# A nanobody against a DUF2383 domain-containing protein

The target, a DUF2383 domain-containing protein from Planctomycetota: MAIVTVEDVLECAERFEQMLAAYYGELSEHAAREGVRMLTDYMSRHRVRILEALDKLSCEQVDRTRSVPLRYGPHVADHTCFEGVTLSPDSDAADVLDAAVNFDECLVRLYRQVLQQDVEEDVKELFESLLHAEQRDEIELKKIKAMDYF

The starting nanobody, numbered sequentially along its chain: QVQLVESGGGLVQAGDSLRLSCAASGRIYIIYATAWFRQAPGKEREFVAAITELPGFTYYADSVRGRFTISKDNAKNTVNLRMNSLKSEDTAIYYCAANTNPLRRRASRPENYDYWGQGTQVTVSS

Folding the sequences together gives this model.
């Protein structure tokens, strides 16, 4: 029986952030619209900063917290999350921002699956911090979309 | 813990077409990009083409653009290189490589690729 630990979930989140940064970076290099190129470049750099923060928070955890087994293995944030969202070089800024919200929702679901379990206080505090950070990012993305410059 | 196996190499005449396949196995979900490199005797390894997993963008060396096509078959977990209008200059050992670090995205840099196949020989005769 494969046991899923807190460390496994953190590694999954880290991998997802790496893939997001690359996804936006590749799109920035191919996007037809200058505004979209700038937006996706910003988003790529933003996910790198989130990844750095995640790595720091993960490194601050003691080994015992990282080794805590989970009753349920949460779904890996992988190609499934990307299948629900497909961007192309012709996508506009609204499409990009909608995709970004969907990716945040994937991470929100991942962290909520951990928090739904009966977890120790240290694990709960860690994943509540991660969850709240993603929820704040989602709010900011929705604000950016609502501002609709031009 | 990704294994790559190339196939489809062989001897062909100039102007012919050939299709290389790279089958990936193991922890394939960690692959960000797959590329083909080639090395002719006495020359340095040369970038040929690459494809990213998401969103599936392709990159080509100038020497093959318009003649070679890289594509991915998700059902078979293979990355294919279709080589048209082959020239004697295309003679080389062709290597499949996988990049598992999305933060190192430059496709043409061999140091960005963590896993390599054994190579398959392509020989183009006049």
């Amino acid at each position: 029986m494969a046991i899923v630990t807190v460390e496994d979930v953190l590694e999954c989140a880290e991998r997802f952030e790496q893939m997001l940064a690359a996804y936006y970076g590749e799109l920035s290099e191919h996007a037809a619209r200058e505004g979209v190129r700038m937006l996706t470049d910003y988003m790529s750099r933003h996910r790198v900063r989130i990844l750095e923060a995640l790595d720091k928070l993960s490194c601050e955890q003691v080994d015992r917290t990282r080794s805590v087994p989970l009753r349920y293995g949460p779904h890996v944030a992988d190609h499934t999350c990307f299948e629900g969202v497909t961007l192309s070089p012709d996508s506009d800024a609204a499409d990009v921002l909608d995709a970004a919200v969907n990716f945040d929702e994937c991470l929100v679901r991942l962290y909520r699956q951990v928090l739904q379990q009966d977890v120790e206080e240290d694990v709960k505090e860690l994943f509540e911090s991660l969850l709240h950070a993603e929820q704040r990012d989602e709010i900011e993305l929705k604000k950016i979309k609502a501002m609709d410059y031009f | 813990q990704v294994q790559l196996v190339e196939s489809g190499g062989g001897l062909v005449q100039a102007g012919d077409s050939l299709r290389l396949s790279c089958a990936a196995s193991g922890r394939i979900y960690i692959i960000y990009a797959t590329a083909w490199f080639r090395q002719a005797p006495g020359k340095e390894r040369e970038f040929v083409a690459a494809i990213t997993e998401l969103p599936g963008f392709t990159y080509y060396a100038d020497s093959v653009r318009g003649r070679f096509t890289i594509s991915k078959d998700n059902a078979k977990n293979t990355v294919n290189l279709r080589m048209n209008s082959l020239k004697s200059e295309d003679t080389a050992i062709y290597y499949c490589a996988a990049n598992t670090n999305p933060l190192r995205r430059r496709a043409s840099r061999p140091e960005n690729y963590d896993y390599w196949g054994q190579g398959t020989q392509v020989t183009v005769s006049s």

All structures and outcomes here were predicted by computation, and none was tested experimentally.

## CDR1 and CDR3 along the target helix

The first mutant, I30Q+P102E, was predicted to impair binding severely. In the starting design, which served as the reference, the backbone of CDR1 residue I30 hydrogen-bonded to target R15, and P102 in CDR3 lay against target R15 and Q18. The mutant could not be placed reliably. Losing proline's rigidity may have loosened CDR3, but neither replacement was tested alone.

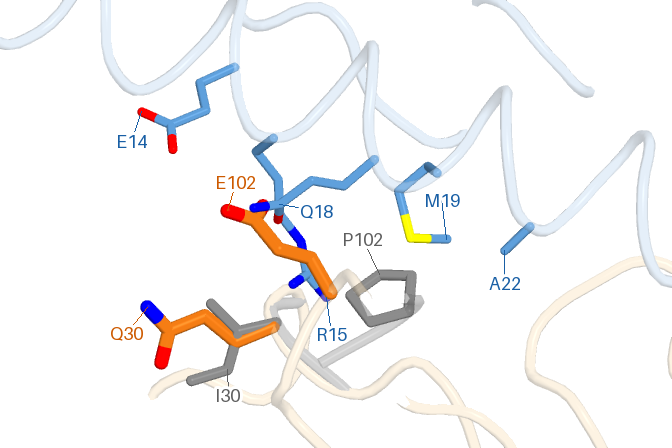
I30Q+P102E overlaid on the reference pose near target R15 and Q18, with old side chains gray, new ones orange and target residues blue. Only one of the repeated predictions is pictured each time, with dashes for its possible hydrogen bonds; the text goes by what most predictions agree on, which may be fewer bonds.

With L103Y+R105Y in CDR3, the modelled interface deteriorated sharply. L103 had touched target Q18 and L51, while R105 had formed salt bridges with target E26 and E29. Tyrosine cannot supply that positive charge, a plausible reason why no dependable pose emerged.

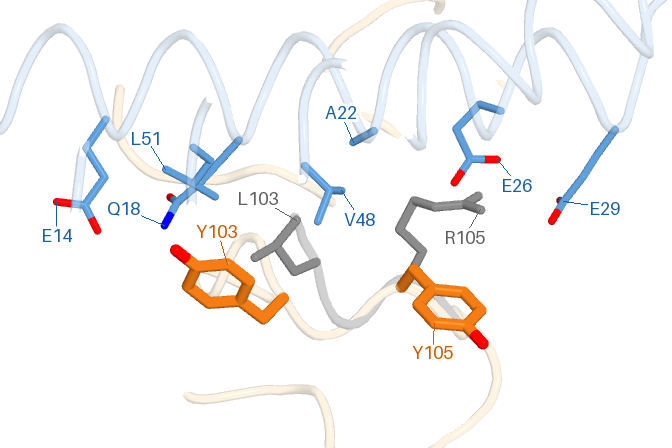
L103Y+R105Y overlaid on the reference pose near target Q18, E26, E29 and L51.

## CDR2 and the surface around target E26

P55G was predicted to improve binding. This CDR2 proline had rested on target Y23 and E26, whereas glycine only grazed Y23. Its neighbors gained, however: L54 reached target M19, and F57 met target Y23 while leaving P89. A more flexible loop may have let them settle better. This mutant became the reference.

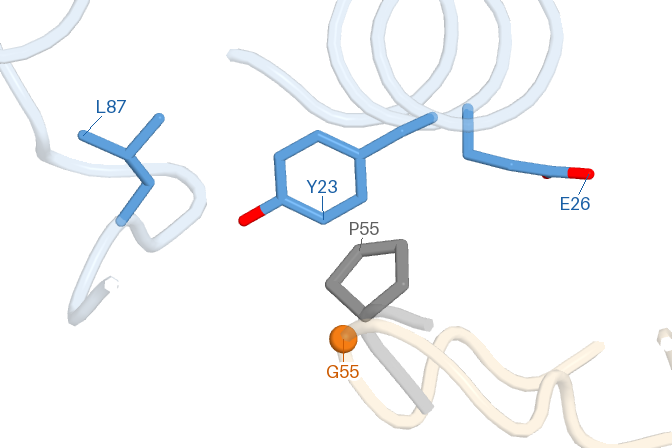
P55G beside target Y23, E26 and L87.

T52H+F57M, both in CDR2, was expected to hurt badly. T52 had sat against target E26, and F57 against target Y23, E26, L27 and H30. The mutant had no trustworthy pose. Histidine may have crowded its site, or flexible methionine may have been a poor substitute for a flat ring.

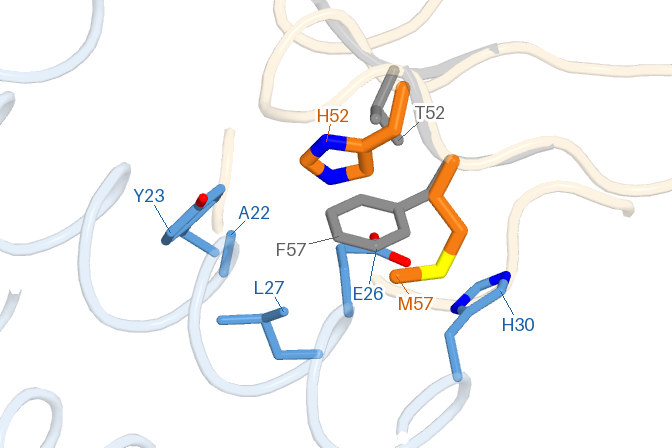
T52H+F57M overlaid on the reference pose near target Y23, E26, L27 and H30.

The modelled interface also deteriorated greatly with Y32I+Y59H. Both tyrosines had hydrogen-bonded to target E26, with Y32 in CDR1 also covering target A22 and Y59 in CDR2 leaning on target H30. Isoleucine has no hydrogen-bonding side chain and histidine has less reach, which might explain the lack of a convincing placement.

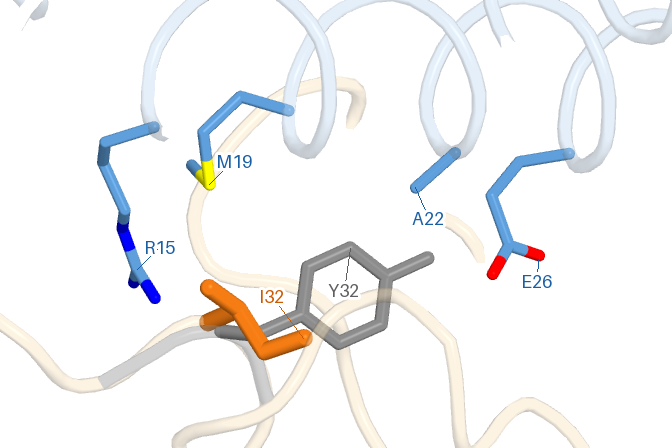
Y32I overlaid on the reference pose near target A22 and E26.

For F57W+Y59F, the prediction was a major impairment of binding. Both positions stayed aromatic, yet the binding mode became uncertain. Tryptophan may have been too large for the site by target Y23 and L27, and phenylalanine lacked the hydroxyl that Y59 had offered target E26.

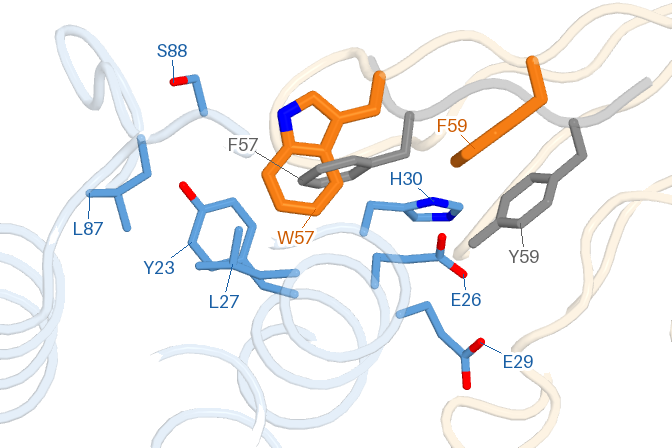
F57W+Y59F near target Y23, E26, L27 and H30.

Y32W+Y59G was expected to hurt, though a pose survived. W32 lay on target A22 and Y23 without the old hydrogen bond to E26, and G59 made no lasting contact. Binder R105 traded its packing against target E26 for a hydrogen bond to the target G25 backbone. These gains apparently fell short of replacing the tyrosines' bonds to E26.

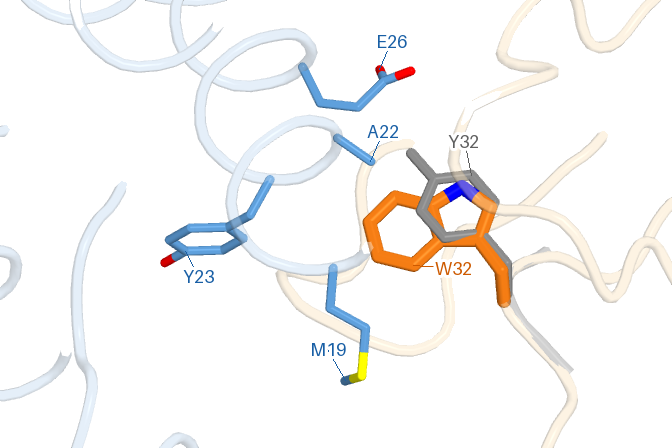
Y32W beside target A22, Y23 and E26.

## Contacts across the three loops

I30Y+T100L left the modelled interface about as good as before, and the reference was retained. Both positions, in CDR1 and CDR3, still hydrogen-bonded to target R15 through their backbones, and binder Y29 gained contact with target H79. Backbone bonds need no particular side chain, which probably explains the tolerance.

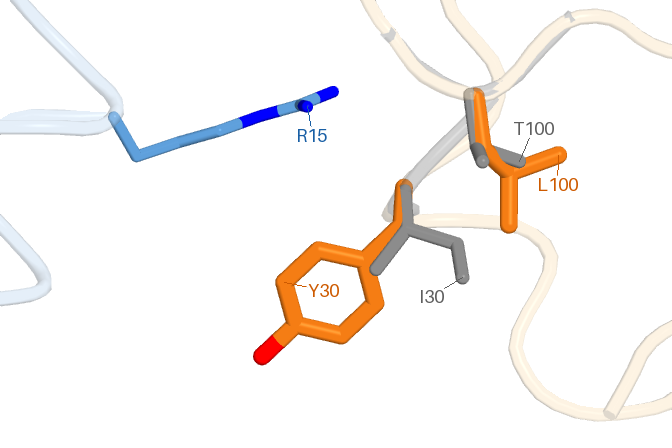
I30Y+T100L beside target R15.

F57I+R105H was predicted to impair binding heavily, and no reliable complex formed. Isoleucine removed the ring lying by target Y23, L27 and H30. Histidine, shorter than arginine and mostly neutral, was unlikely to sustain the salt bridges to target E26 and E29. Either loss could have been responsible.

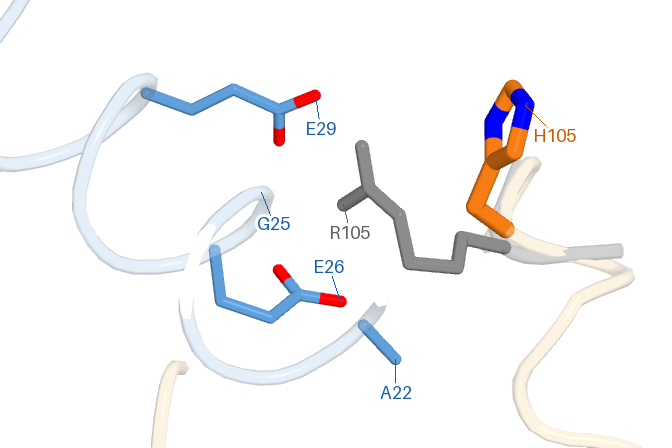
R105H overlaid on the reference pose near target E26 and E29.

A large deterioration of the modelled interface followed Y32A+F57T. Small side chains replaced the rings that had covered target A22 and L27, on either side of E26. The binder found no credible position, presumably because too much contact surface had gone, along with the Y32 hydrogen bond.

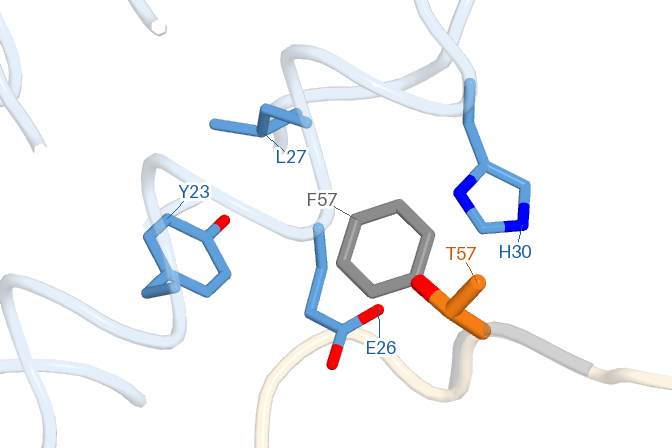
F57T overlaid on the reference pose near target Y23, E26, L27 and H30.

I30E+L54F was expected to help. Binder E30 kept the backbone bond to target R15. In CDR2, F54 preserved leucine's contacts with target M19, Y23 and F82 and added H79. A broader ring plausibly suited this largely aromatic patch, although the glutamate's contribution could not be separated. Both replacements passed into the new reference.

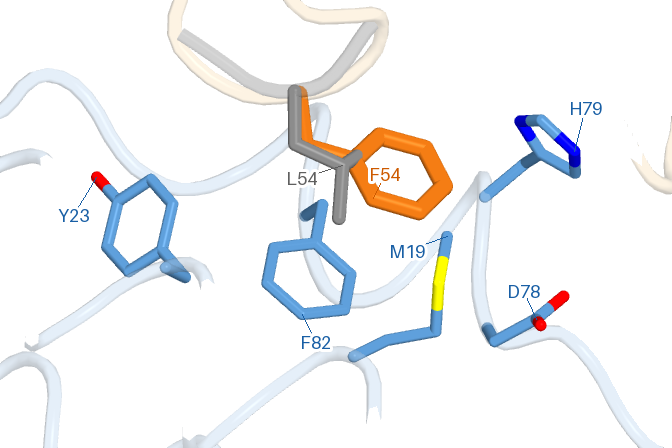
L54F among target M19, Y23, H79 and F82.

With Y29F+E53A, predicted binding was greatly impaired. Both original residues had merely brushed target H79. F29 now engaged target R15 through packing and a backbone bond, while A53 had no persistent contact. Elsewhere, binder Y32 left target M19, T52 left target E26, and Y59 lost a hydrogen bond it had by then formed to target E29. The damage may therefore have been indirect.

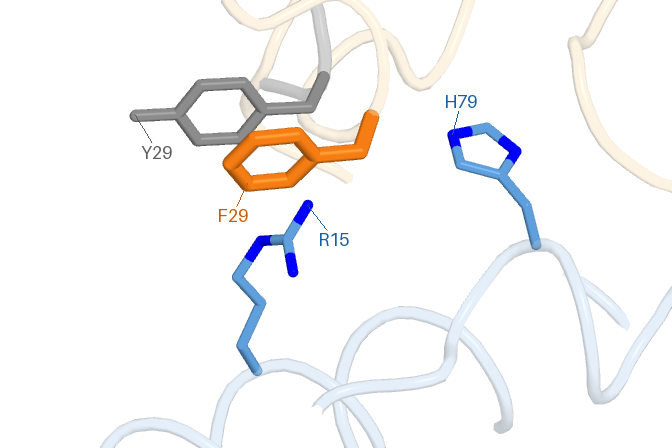
Y29F near target R15 and H79.

## The tyrosines beside target E26

Y32I alone was expected to hurt substantially. The tyrosine had covered target M19, A22 and E26 and hydrogen-bonded to E26, whereas the isoleucine mutant had no secure pose. Hydrophobicity by itself thus seemed insufficient here, and the ring, the hydroxyl or both probably mattered.

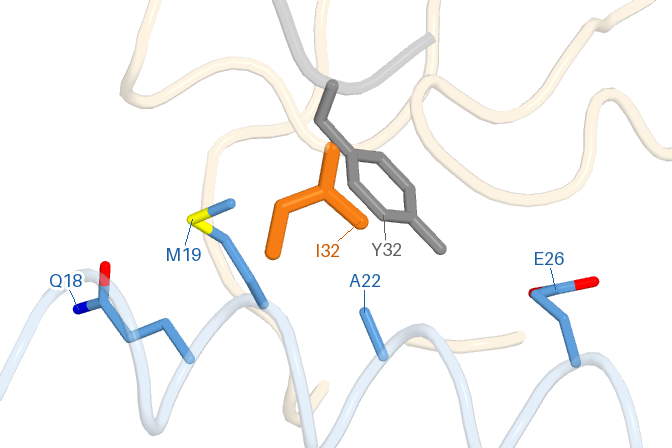
Y32I near target M19, A22 and E26.

Y59V made the modelled interface deteriorate drastically, leaving the placement unresolved. Y59 had hydrogen-bonded to target E26 and E29 and rested on H30, and valine has neither the length nor the hydroxyl for that role. Since the earlier mutant with glycine here had kept a pose, lost contacts may not explain the full severity.

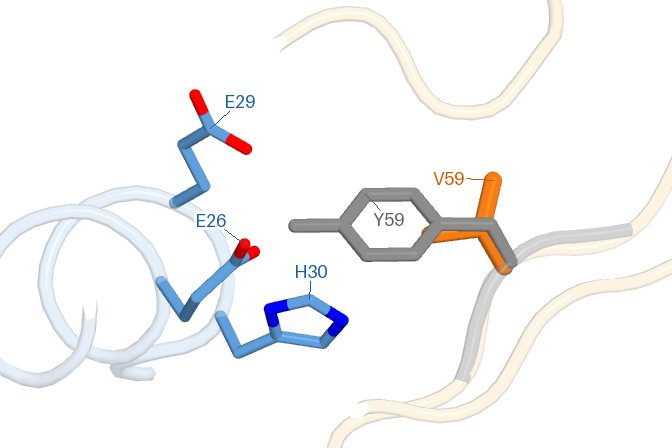
Y59V overlaid on the reference pose near target E26, E29 and H30.

## The loops near target Q18 and Y23

I31V+L103F was predicted to impair binding considerably. V31 in CDR1, like isoleucine, hardly met the target, and F103 kept leucine's contacts with target Q18 and L51. Binder E53 gained a hydrogen bond to target H79, but Y59 lost its packing on target E26 and its bond to E29, and P102 left target R15. The local contacts did not explain so large a penalty.

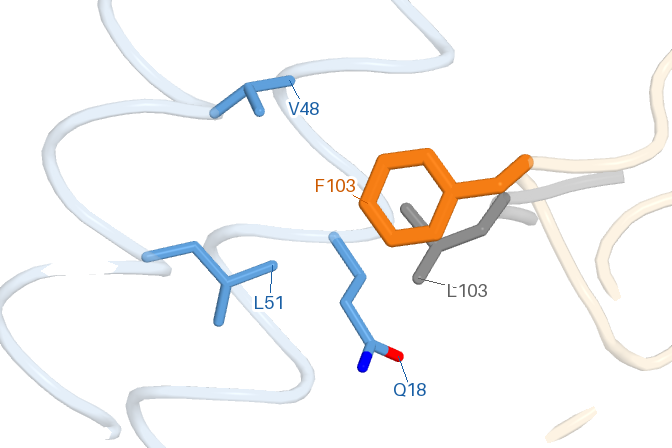
L103F beside target Q18, V48 and L51.

With E53Q+G55F in CDR2, the modelled interface improved greatly. Both original residues had been marginal, near target H79 and Y23 respectively. F55 now lay against target Y23, E26 and L27, and the backbones of Q53 and F55 both hydrogen-bonded to E26.

The whole pose shifted. Binder Y29 met target R15, E30 exchanged its bond to R15 for contact with target Q18, and Y32 gained target G25 while losing M19 and its hydrogen bond to E26. Added aromatic packing and removal of a negative charge near E26 could both have contributed. This mutant became the reference.

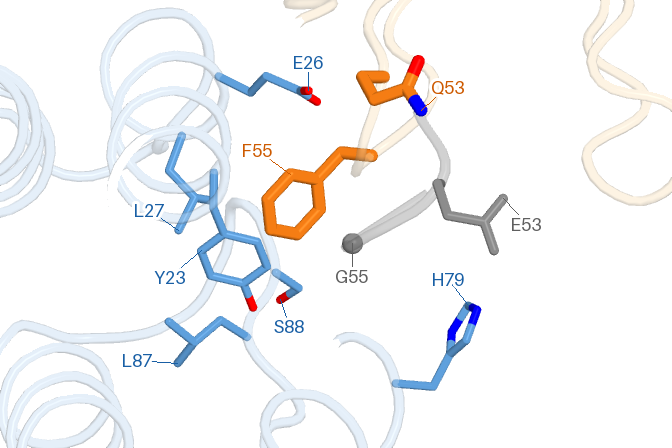
E53Q+G55F near target Y23, E26, L27 and H79.

## The complete interface

That mutant was the best design overall, with a confidently modelled interface and predicted binding far better than at the start. Relative to the starting nanobody, it carried I30E+E53Q+L54F+P55F.

Its sequence: QVQLVESGGGLVQAGDSLRLSCAASGRIYEIYATAWFRQAPGKEREFVAAITQFFGFTYYADSVRGRFTISKDNAKNTVNLRMNSLKSEDTAIYYCAANTNPLRRRASRPENYDYWGQGTQVTVSS

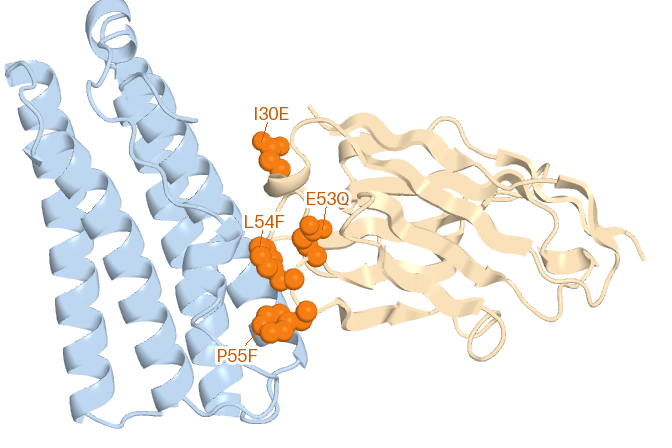
The final complex, with the target pale blue, the binder pale orange and side chains that differ from the start as orange spheres.

The predictions favored an aromatic CDR2, with F54 on target M19, A22, Y23 and F82, F55 on target Y23 and L27, and F57 on target H30 and P89. Target E26 was the polar center, finally hydrogen-bonded by binder T52 and the backbone of positions 53 to 55. Tyrosines were favored at binder positions 32 and 59, ending against target A22, G25 and E26 and bonded to target H30, respectively. A long, positive side chain suited position 105, where arginine ultimately paired with target E29 and D41 despite the nearby like charge of target R45.

Binder positions 30 and 100 appeared tolerant. The predictions argued against small aliphatic residues in place of either tyrosine and, on the weaker evidence of paired replacements, against altering F57, P102, L103 or R105.